Engineer: The target is an RNA-binding protein from Alphaproteobacteria, possibly just one domain: MKPGRQRLDKWLWFTRFARSRSLAAALVEDGFVRVNGTRIDNPAKGIAIGDVVTVAAAHGTAAVRVIALGERRGPAPEAQRLYADLSAGRNAVPDDQD

The starting binder is an antibody Fv: VH: QVQLQESGPGLVKPSETLSLTCTVSGFLDDGYFYHWVRQAPGKGLEWLGVIASIGITFYNTPFTSRLTISVDTSKNQFSLKLSSVTAADTAVYYCARGRLSGIEHWGQGTLVTVSS VL: EIVLTQSPDFQSVTPKEKVTITCRASQSVSNHLHWYQQKPDQSPKLLIKHASTLQSGIPSRFSGSGSGTDFTLTINSLEAEDAATYYCQQNEDLPVTFGQGTKLEIK

This is the structural model for those sequences.
Amino acid sequence: MKPGRQRLDKWLWFTRFARSRSLAAALVEDGFVRVNGTRIDNPAKGIAIGDVVTVAAAHGTAAVRVIALGERRGPAPEAQRLYADLSAGRNAVPDDQD
Amino acid sequence: QVQLQESGPGLVKPSETLSLTCTVSGFLDDGYFYHWVRQAPGKGLEWLGVIASIGITFYNTPFTSRLTISVDTSKNQFSLKLSSVTAADTAVYYCARGRLSGIEHWGQGTLVTVSS
Amino acid sequence: EIVLTQSPDFQSVTPKEKVTITCRASQSVSNHLHWYQQKPDQSPKLLIKHASTLQSGIPSRFSGSGSGTDFTLTINSLEAEDAATYYCQQNEDLPVTFGQGTKLEIK
Repeated sequence: MKPGRQRLDKWLWFTRFARSRSLAAALVEDGFVRVNGTRIDNPAKGIAIGDVVTVAAAHGTAAVRVIALGERRGPAPEAQRLYADLSAGRNAVPDDQD
Repeated sequence: QVQLQESGPGLVKPSETLSLTCTVSGFLDDGYFYHWVRQAPGKGLEWLGVIASIGITFYNTPFTSRLTISVDTSKNQFSLKLSSVTAADTAVYYCARGRLSGIEHWGQGTLVTVSS
Repeated sequence: EIVLTQSPDFQSVTPKEKVTITCRASQSVSNHLHWYQQKPDQSPKLLIKHASTLQSGIPSRFSGSGSGTDFTLTINSLEAEDAATYYCQQNEDLPVTFGQGTKLEIK
């Protein structure tokens, strides 16, 4: 992975949009996720700070800007610092409470 | 080979809640998605929604206010509740397992009739 | 929401003939288009994933092609057992949608 990039599936796991790496990969492969408006099939796709990630969720679609790449799957407040909500605060909350 | 079996009442009164359960042989797998799809008599397939493990669901637009899909991992079951039913909800209901990129395993389907 | 329109709705066909069924998407679905067969009183059966990948156990007379908005399912030499309704399905964008179906009957 190039410097300044992180796998999409890993980032979704670090941000708590997915409970596991395998679920994150399945969400990417199956069409729950777009990056900069484009459907991305590859869970290993490198994303960078400034990219916009769109995730389909139970109550609508969340759109977030990547603020930071993750180092670990930390507690929810730490995870939430990795992104900024672009959907006017309506649907950016990760579904995972683990 | 995974097997899925729908169960629940075949007759539901209008305005009540349609409730079905799908029993999955083996265990519920984090790598797969679990679907409900229905088919009105003589009509095409209509995707209702999906649950992926715990906490990730997506419901088709017409059903967002009436549909709940849930999972009980201890029983290897996932369930459908559709509230405020009308005659238009009469259909064969299928449960299924698979990725959205090809739903490989389907139950045999169960007819639910909404009638007084 | 992506609408899938199949053509024809119905076709009466003779065994051994080549049959072509089309599916047109209201917007590009890339290769995220899949085909199912449903025989009378049976559950749907997955035939083809990703426009052209034939699933295990499906006869080689079935093939799929296309990308973007226009897709084709072909049965090269129709067998009597192929009498069924055929559906296309997309997962480019949620919600998942199916085409309205194409019913094949044997003359």

How does it sit?

Analyst: Every structure and binding effect here is predicted, not measured. H: and L: mark the antibody's heavy and light chains, each numbered sequentially.

Target Phe32 lies against H:Phe33, H:Val50, H:Leu100 and L:Leu94. Nearby, H:Arg99 forms salt bridges with target Glu29 and Asp30, while H:Thr57 makes a backbone hydrogen bond with target Ala58. The light chain holds target Arg34 and Arg39 through salt bridges and hydrogen bonds.

Engineer: Does H:p.Ser101Arg strengthen or weaken the complex?

Analyst: It is predicted to weaken it greatly. H:Ser101, in CDR-H3, only grazes target Asp30, and the mutant has no reliable docking position. A long, charged side chain may be hard to accommodate here, even near an acid. The starting design remains the current lead.

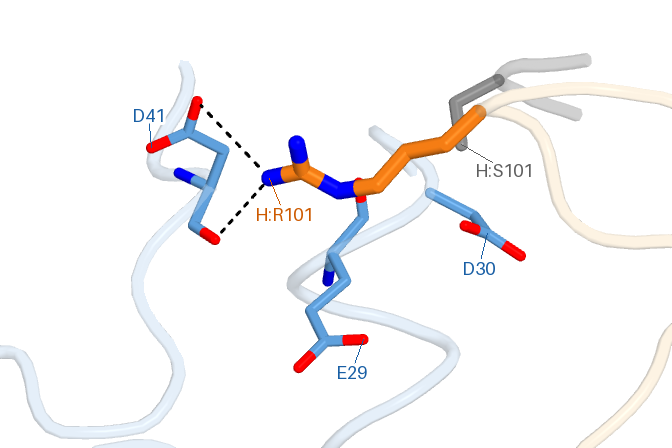
H:p.Ser101Arg, with the old side chain gray, the new one orange, and target Glu29, Asp30 and Asp41 blue. Each close-up shows one of several predicted models, with close polar atoms joined by dashes; the description keeps to bonds found in a majority of the models.

Engineer: I'm worried H:p.Leu100Asp might wreck binding. Should I be?

Analyst: Yes, binding is predicted to worsen sharply. This CDR-H3 leucine rests against target Asp30 and Phe32, and its backbone hydrogen-bonds to that aspartate. The mutant cannot be placed with confidence, plausibly because it removes a hydrophobic contact and brings two negative charges together.

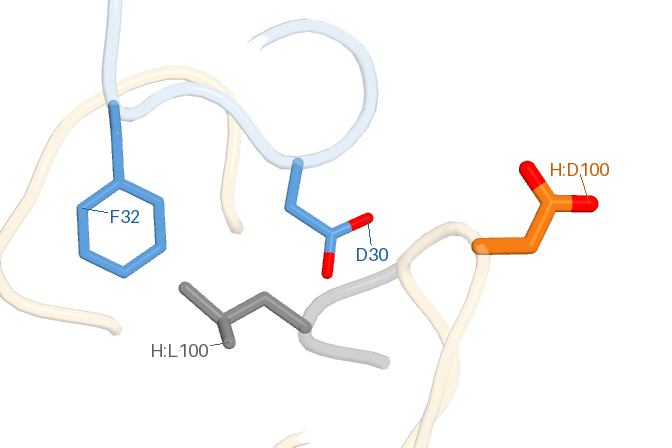
H:p.Leu100Asp laid onto the earlier design's pose, with target Asp30 and Phe32.

Engineer: Is H:p.Leu100Met worth synthesizing if my goal is tighter binding?

Analyst: No, it is expected to bind worse. Methionine keeps the backbone hydrogen bond and still touches target Asp30 and Phe32, so the contacts don't explain the drop. Branched leucine may fit more snugly than a flexible, straight chain.

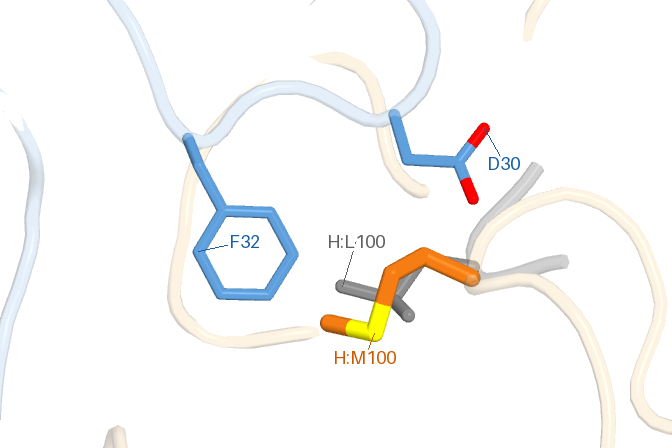
H:p.Leu100Met beside target Asp30 and Phe32.

Engineer: If the current lead acquires H:p.Arg99Gln, which way does binding move?

Analyst: Steeply downward, the predictions say. H:Arg99 in CDR-H3 leans on target Ala26 and pairs with target Glu29 and Asp30, an acidic patch on a helix. With glutamine, no dependable binding mode emerges. A shorter, neutral side chain cannot make those salt bridges, which is the likely cost.

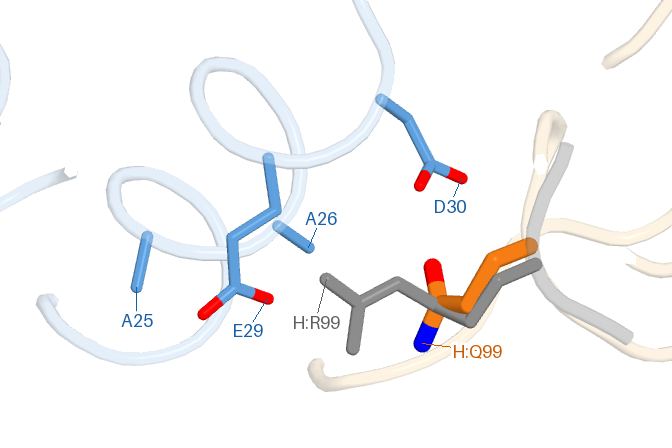
H:p.Arg99Gln with target Ala25, Ala26, Glu29 and Asp30.

Engineer: Describe the change in predicted affinity from H:p.Gly31Ala.

Analyst: Predicted affinity rises, and this mutant becomes the current lead. Neither residue at this CDR-H1 position keeps a steady contact with the target, though nearby H:Phe33 trades target Leu27 for target Leu23. Alanine allows less backbone freedom than glycine and may steady the loop, but that is an inference.

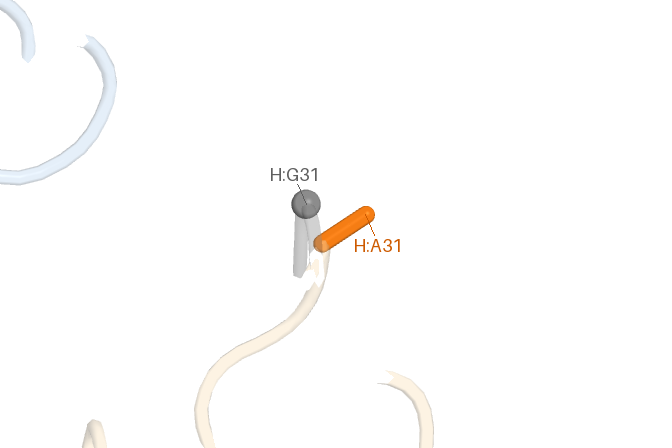
H:p.Gly31Ala, with no target residue near enough to draw.

Engineer: Does H:p.Arg99Tyr make the association less stable?

Analyst: Yes, the modelled association becomes far less stable. The mutant has no trustworthy placement from which to read contacts. Like glutamine, tyrosine offers target Glu29 and Asp30 no positive charge, and its bulk apparently doesn't compensate.

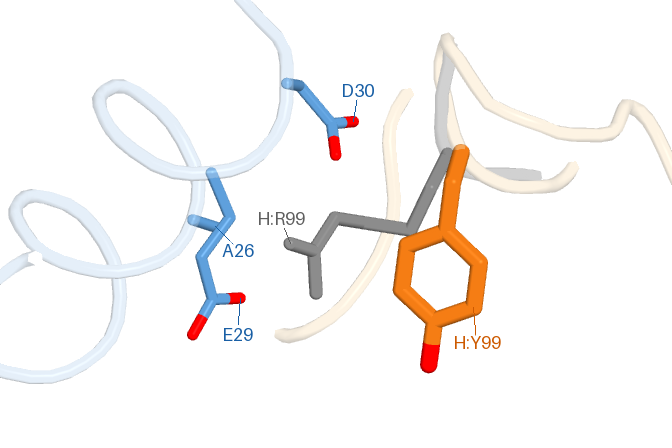
H:p.Arg99Tyr laid onto the earlier design's pose, with target Ala26, Glu29 and Asp30.

Engineer: Does H:p.Phe58Val strengthen the complex or weaken it?

Analyst: It strengthens the predicted complex, and joins H:Ala31 in the current lead. In CDR-H2, the phenylalanine touches target Ala56, whereas valine meets target Phe32. H:Ala52 and H:Ile56 also come against that ring. The smaller side chain seems to let the loop close around the target's aromatic residue.

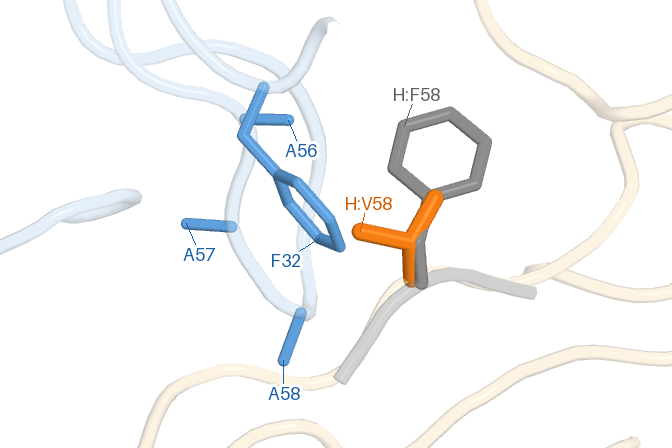
H:p.Phe58Val with target Phe32, Ala56, Ala57 and Ala58.

Engineer: Should I worry that H:p.Ile54Asp might ruin binding?

Analyst: No, it seems to leave predicted binding alone. The CDR-H2 isoleucine just brushes target Arg19 and Gln97. Aspartate settles against target Arg19 and Leu23, while H:Asp30 gains a hydrogen bond to target Ser20 and H:Phe33 regains target Leu27. However, the new acid sits near target Asp96, and H:Ala52 and H:Ile56 leave target Phe32. Gains and losses may cancel, and the mutation is not kept.

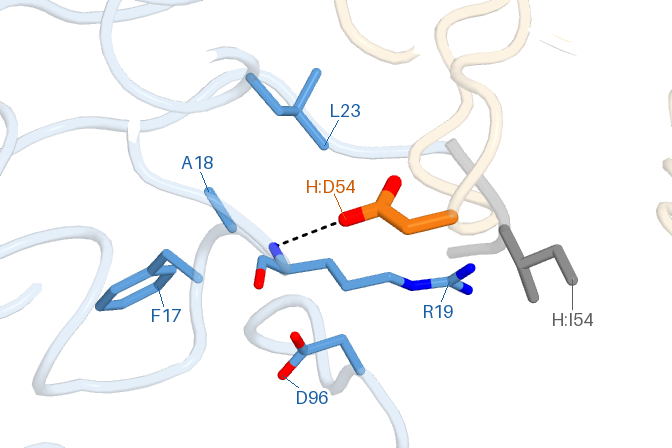
H:p.Ile54Asp with target Phe17, Ala18, Arg19, Leu23 and Asp96.

Engineer: For tighter binding, is H:p.Leu100Thr worth making?

Analyst: No, it is predicted to bind far worse. Threonine adds hydrogen bonds to target Asp30 and still touches target Phe32. But leucine's packing against the aspartate goes, L:Asn91 loses its hydrogen bond to that residue's backbone, and H:Ala52 parts from target Phe32. Extra polar bonds appear to be a poor exchange for leucine's hydrophobic fit.

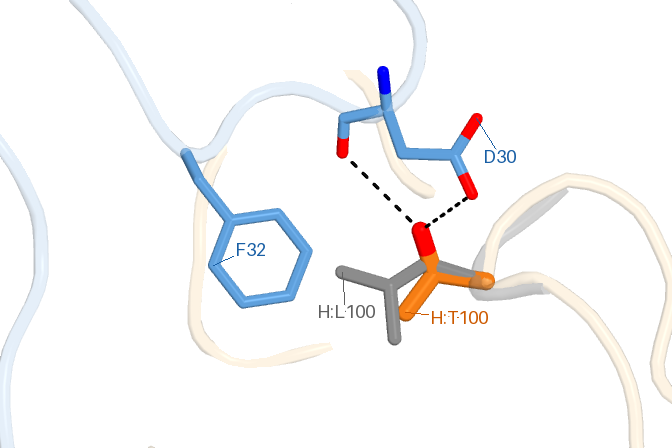
H:p.Leu100Thr beside target Asp30 and Phe32.

Engineer: Suppose the current lead takes on H:p.Leu100Arg. Where does binding go?

Analyst: Far downward, by prediction. Arginine reaches the backbone of target Glu29, but gives up target Phe32 and brings its charge near target Arg39. The binder shifts: H:Ile54 picks up target Arg19 and Leu23, while the losses include the backbone bond from H:Thr57 to target Ala58. This site seems to suit neither charge.

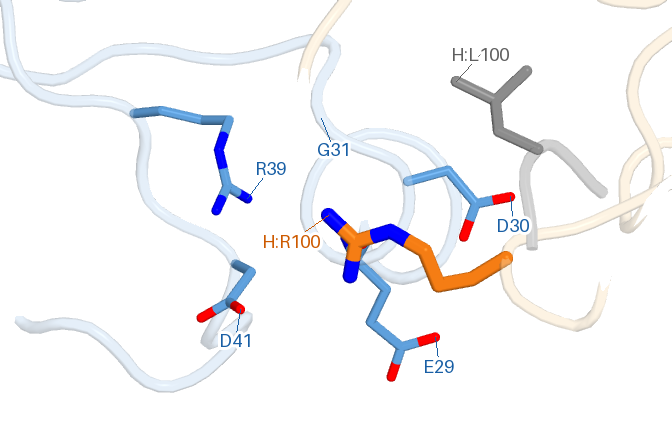
H:p.Leu100Arg, with the old binder laid onto the new pose, and target Glu29, Asp30, Gly31, Arg39 and Asp41.

Engineer: How does predicted affinity change with H:p.Ser101His?

Analyst: Predicted affinity holds steady, so serine stays. Histidine turns a glancing contact with target Asp30 into a hydrogen bond, which may only repay the cost of displacing water. The position evidently tolerates some added size, although not arginine.

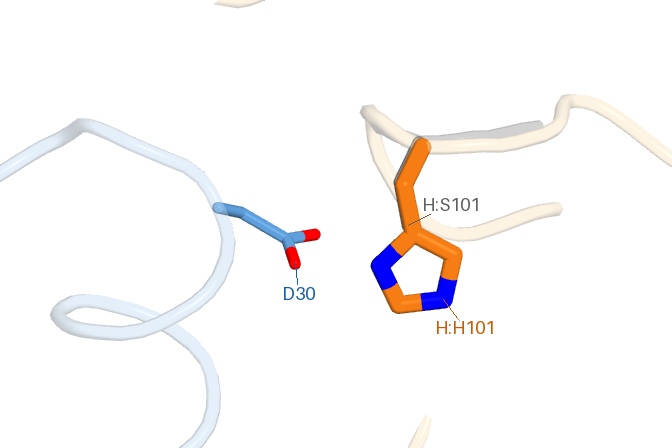
H:p.Ser101His beside target Asp30.

Engineer: Does H:p.Thr57Tyr destabilize the association?

Analyst: No, computed stability is about the same. In the current lead, this CDR-H2 threonine rests on target Ala58 and bonds to it backbone to backbone. Tyrosine does both too. H:Phe33 loses target Leu23 at no evident cost, and the mutation is not carried forward.

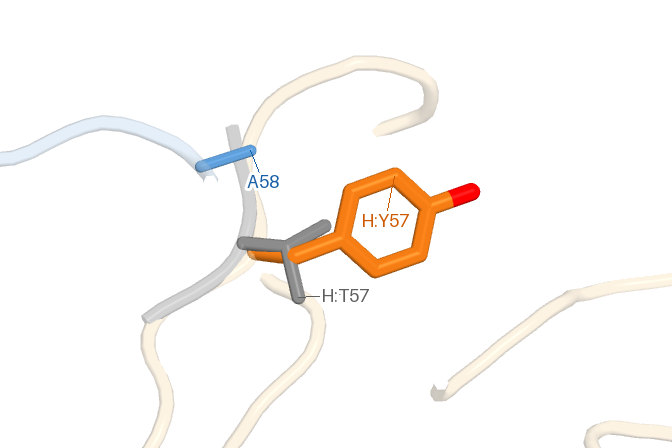
H:p.Thr57Tyr beside target Ala58.

Engineer: Is the complex stronger or weaker with H:p.Thr57Leu?

Analyst: Neither, as modelled, so the current lead stands. Leucine keeps both contacts with target Ala58. A bond between main chains needs no particular side chain, which may explain the tolerance.

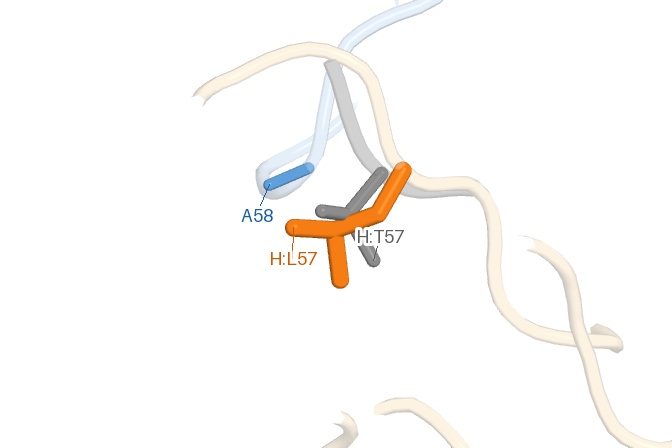
H:p.Thr57Leu beside target Ala58.

Engineer: I'm concerned H:p.Thr57Phe could spoil binding. Should I be?

Analyst: No, predicted binding hardly moves, and the current lead is unchanged. As with tyrosine, the contacts with target Ala58 persist and H:Phe33 lets go of target Leu23. An aromatic ring appears to add nothing here.

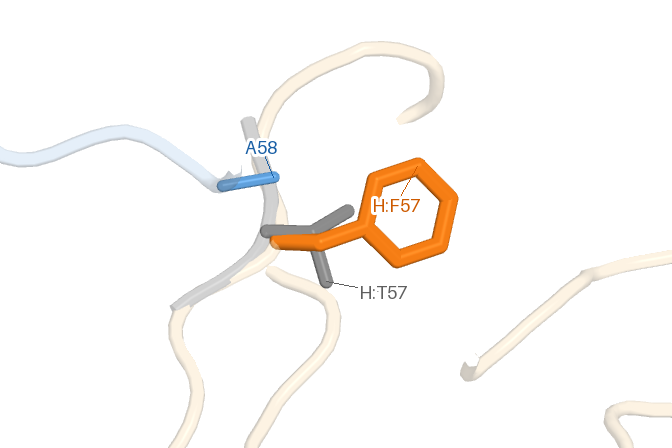
H:p.Thr57Phe beside target Ala58.

Engineer: Is H:p.Thr57Ile worth synthesizing for tighter binding?

Analyst: Yes, likely so: predicted binding improves, and this becomes the current lead. Isoleucine keeps the backbone bond to target Ala58 but no longer packs against it. The gains lie along the loop, where H:Ser53 and the backbone of H:Gly55 hydrogen-bond to target Asp96, and H:Ile56 rests against it. Isoleucine is both beta-branched like threonine and hydrophobic like leucine, a combination that may favor this loop shape.

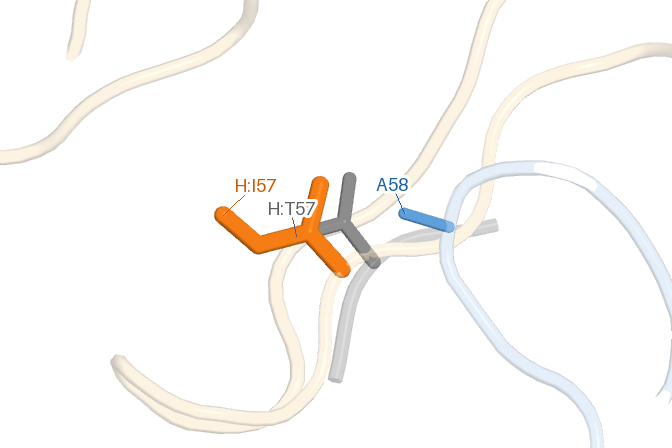
H:p.Thr57Ile beside target Ala58.

Engineer: If this current lead acquires H:p.Arg99Tyr, which direction does binding move?

Analyst: Downward, the predictions indicate, though less steeply than in the earlier background. Tyrosine touches target Asp30 but forms neither salt bridge, and the CDR-H2 contacts with target Asp96 disappear. New hydrogen bonds, from H:Ser53 to target Asp95 and from the H:Ser101 backbone to target Asp30, apparently fall short, as does H:Ile57 meeting target Ala58. Arginine stays.

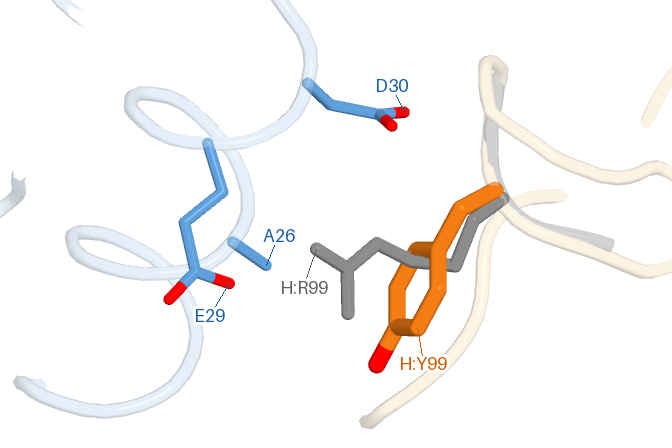
H:p.Arg99Tyr with target Ala26, Glu29 and Asp30.

Engineer: Which design comes out best overall?

Analyst: The one carrying H:p.Gly31Ala, H:p.Phe58Val and H:p.Thr57Ile. It is predicted to bind far better than the start, with a confidently modelled interface. Its sequence is: VH: QVQLQESGPGLVKPSETLSLTCTVSGFLDDAYFYHWVRQAPGKGLEWLGVIASIGIIVYNTPFTSRLTISVDTSKNQFSLKLSSVTAADTAVYYCARGRLSGIEHWGQGTLVTVSS VL: EIVLTQSPDFQSVTPKEKVTITCRASQSVSNHLHWYQQKPDQSPKLLIKHASTLQSGIPSRFSGSGSGTDFTLTINSLEAEDAATYYCQQNEDLPVTFGQGTKLEIK

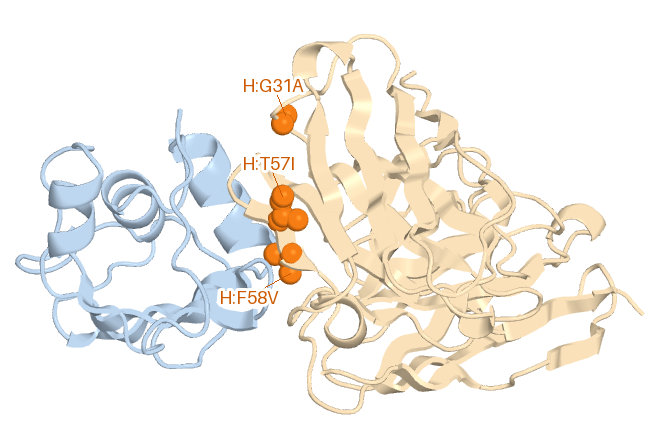
The whole final complex, with the target pale blue, the binder pale orange, and side chains that differ from the start as orange spheres.

Engineer: What does this target want from a binder?

Analyst: The predictions favor arginine at H:99, facing target Glu29 and Asp30, and leucine at H:100, against target Asp30 and Phe32. They favor a close hydrophobic surround for that phenylalanine, supplied also by H:Phe33, H:Val50, H:Ala52, H:Ile56, L:Leu94 and a compact valine at H:58. Alanine at H:31 and isoleucine at H:57 seem to help indirectly, perhaps by shaping their loops.

In the best model, CDR-H2 also hydrogen-bonds to target Arg19, Asp96 and the backbone of target Ala58. L:Glu92 pairs with target Arg34 and Arg39, and L:Asp93 with the former, though no mutant tests the light chain.

The predictions argue against neutral replacements at H:99, polar or charged residues or even methionine at H:100, and arginine at H:101. An added hydrogen bond to target Asp30 does not by itself promise a gain, while preserving its salt bridge and the fit around target Phe32 appears to matter more.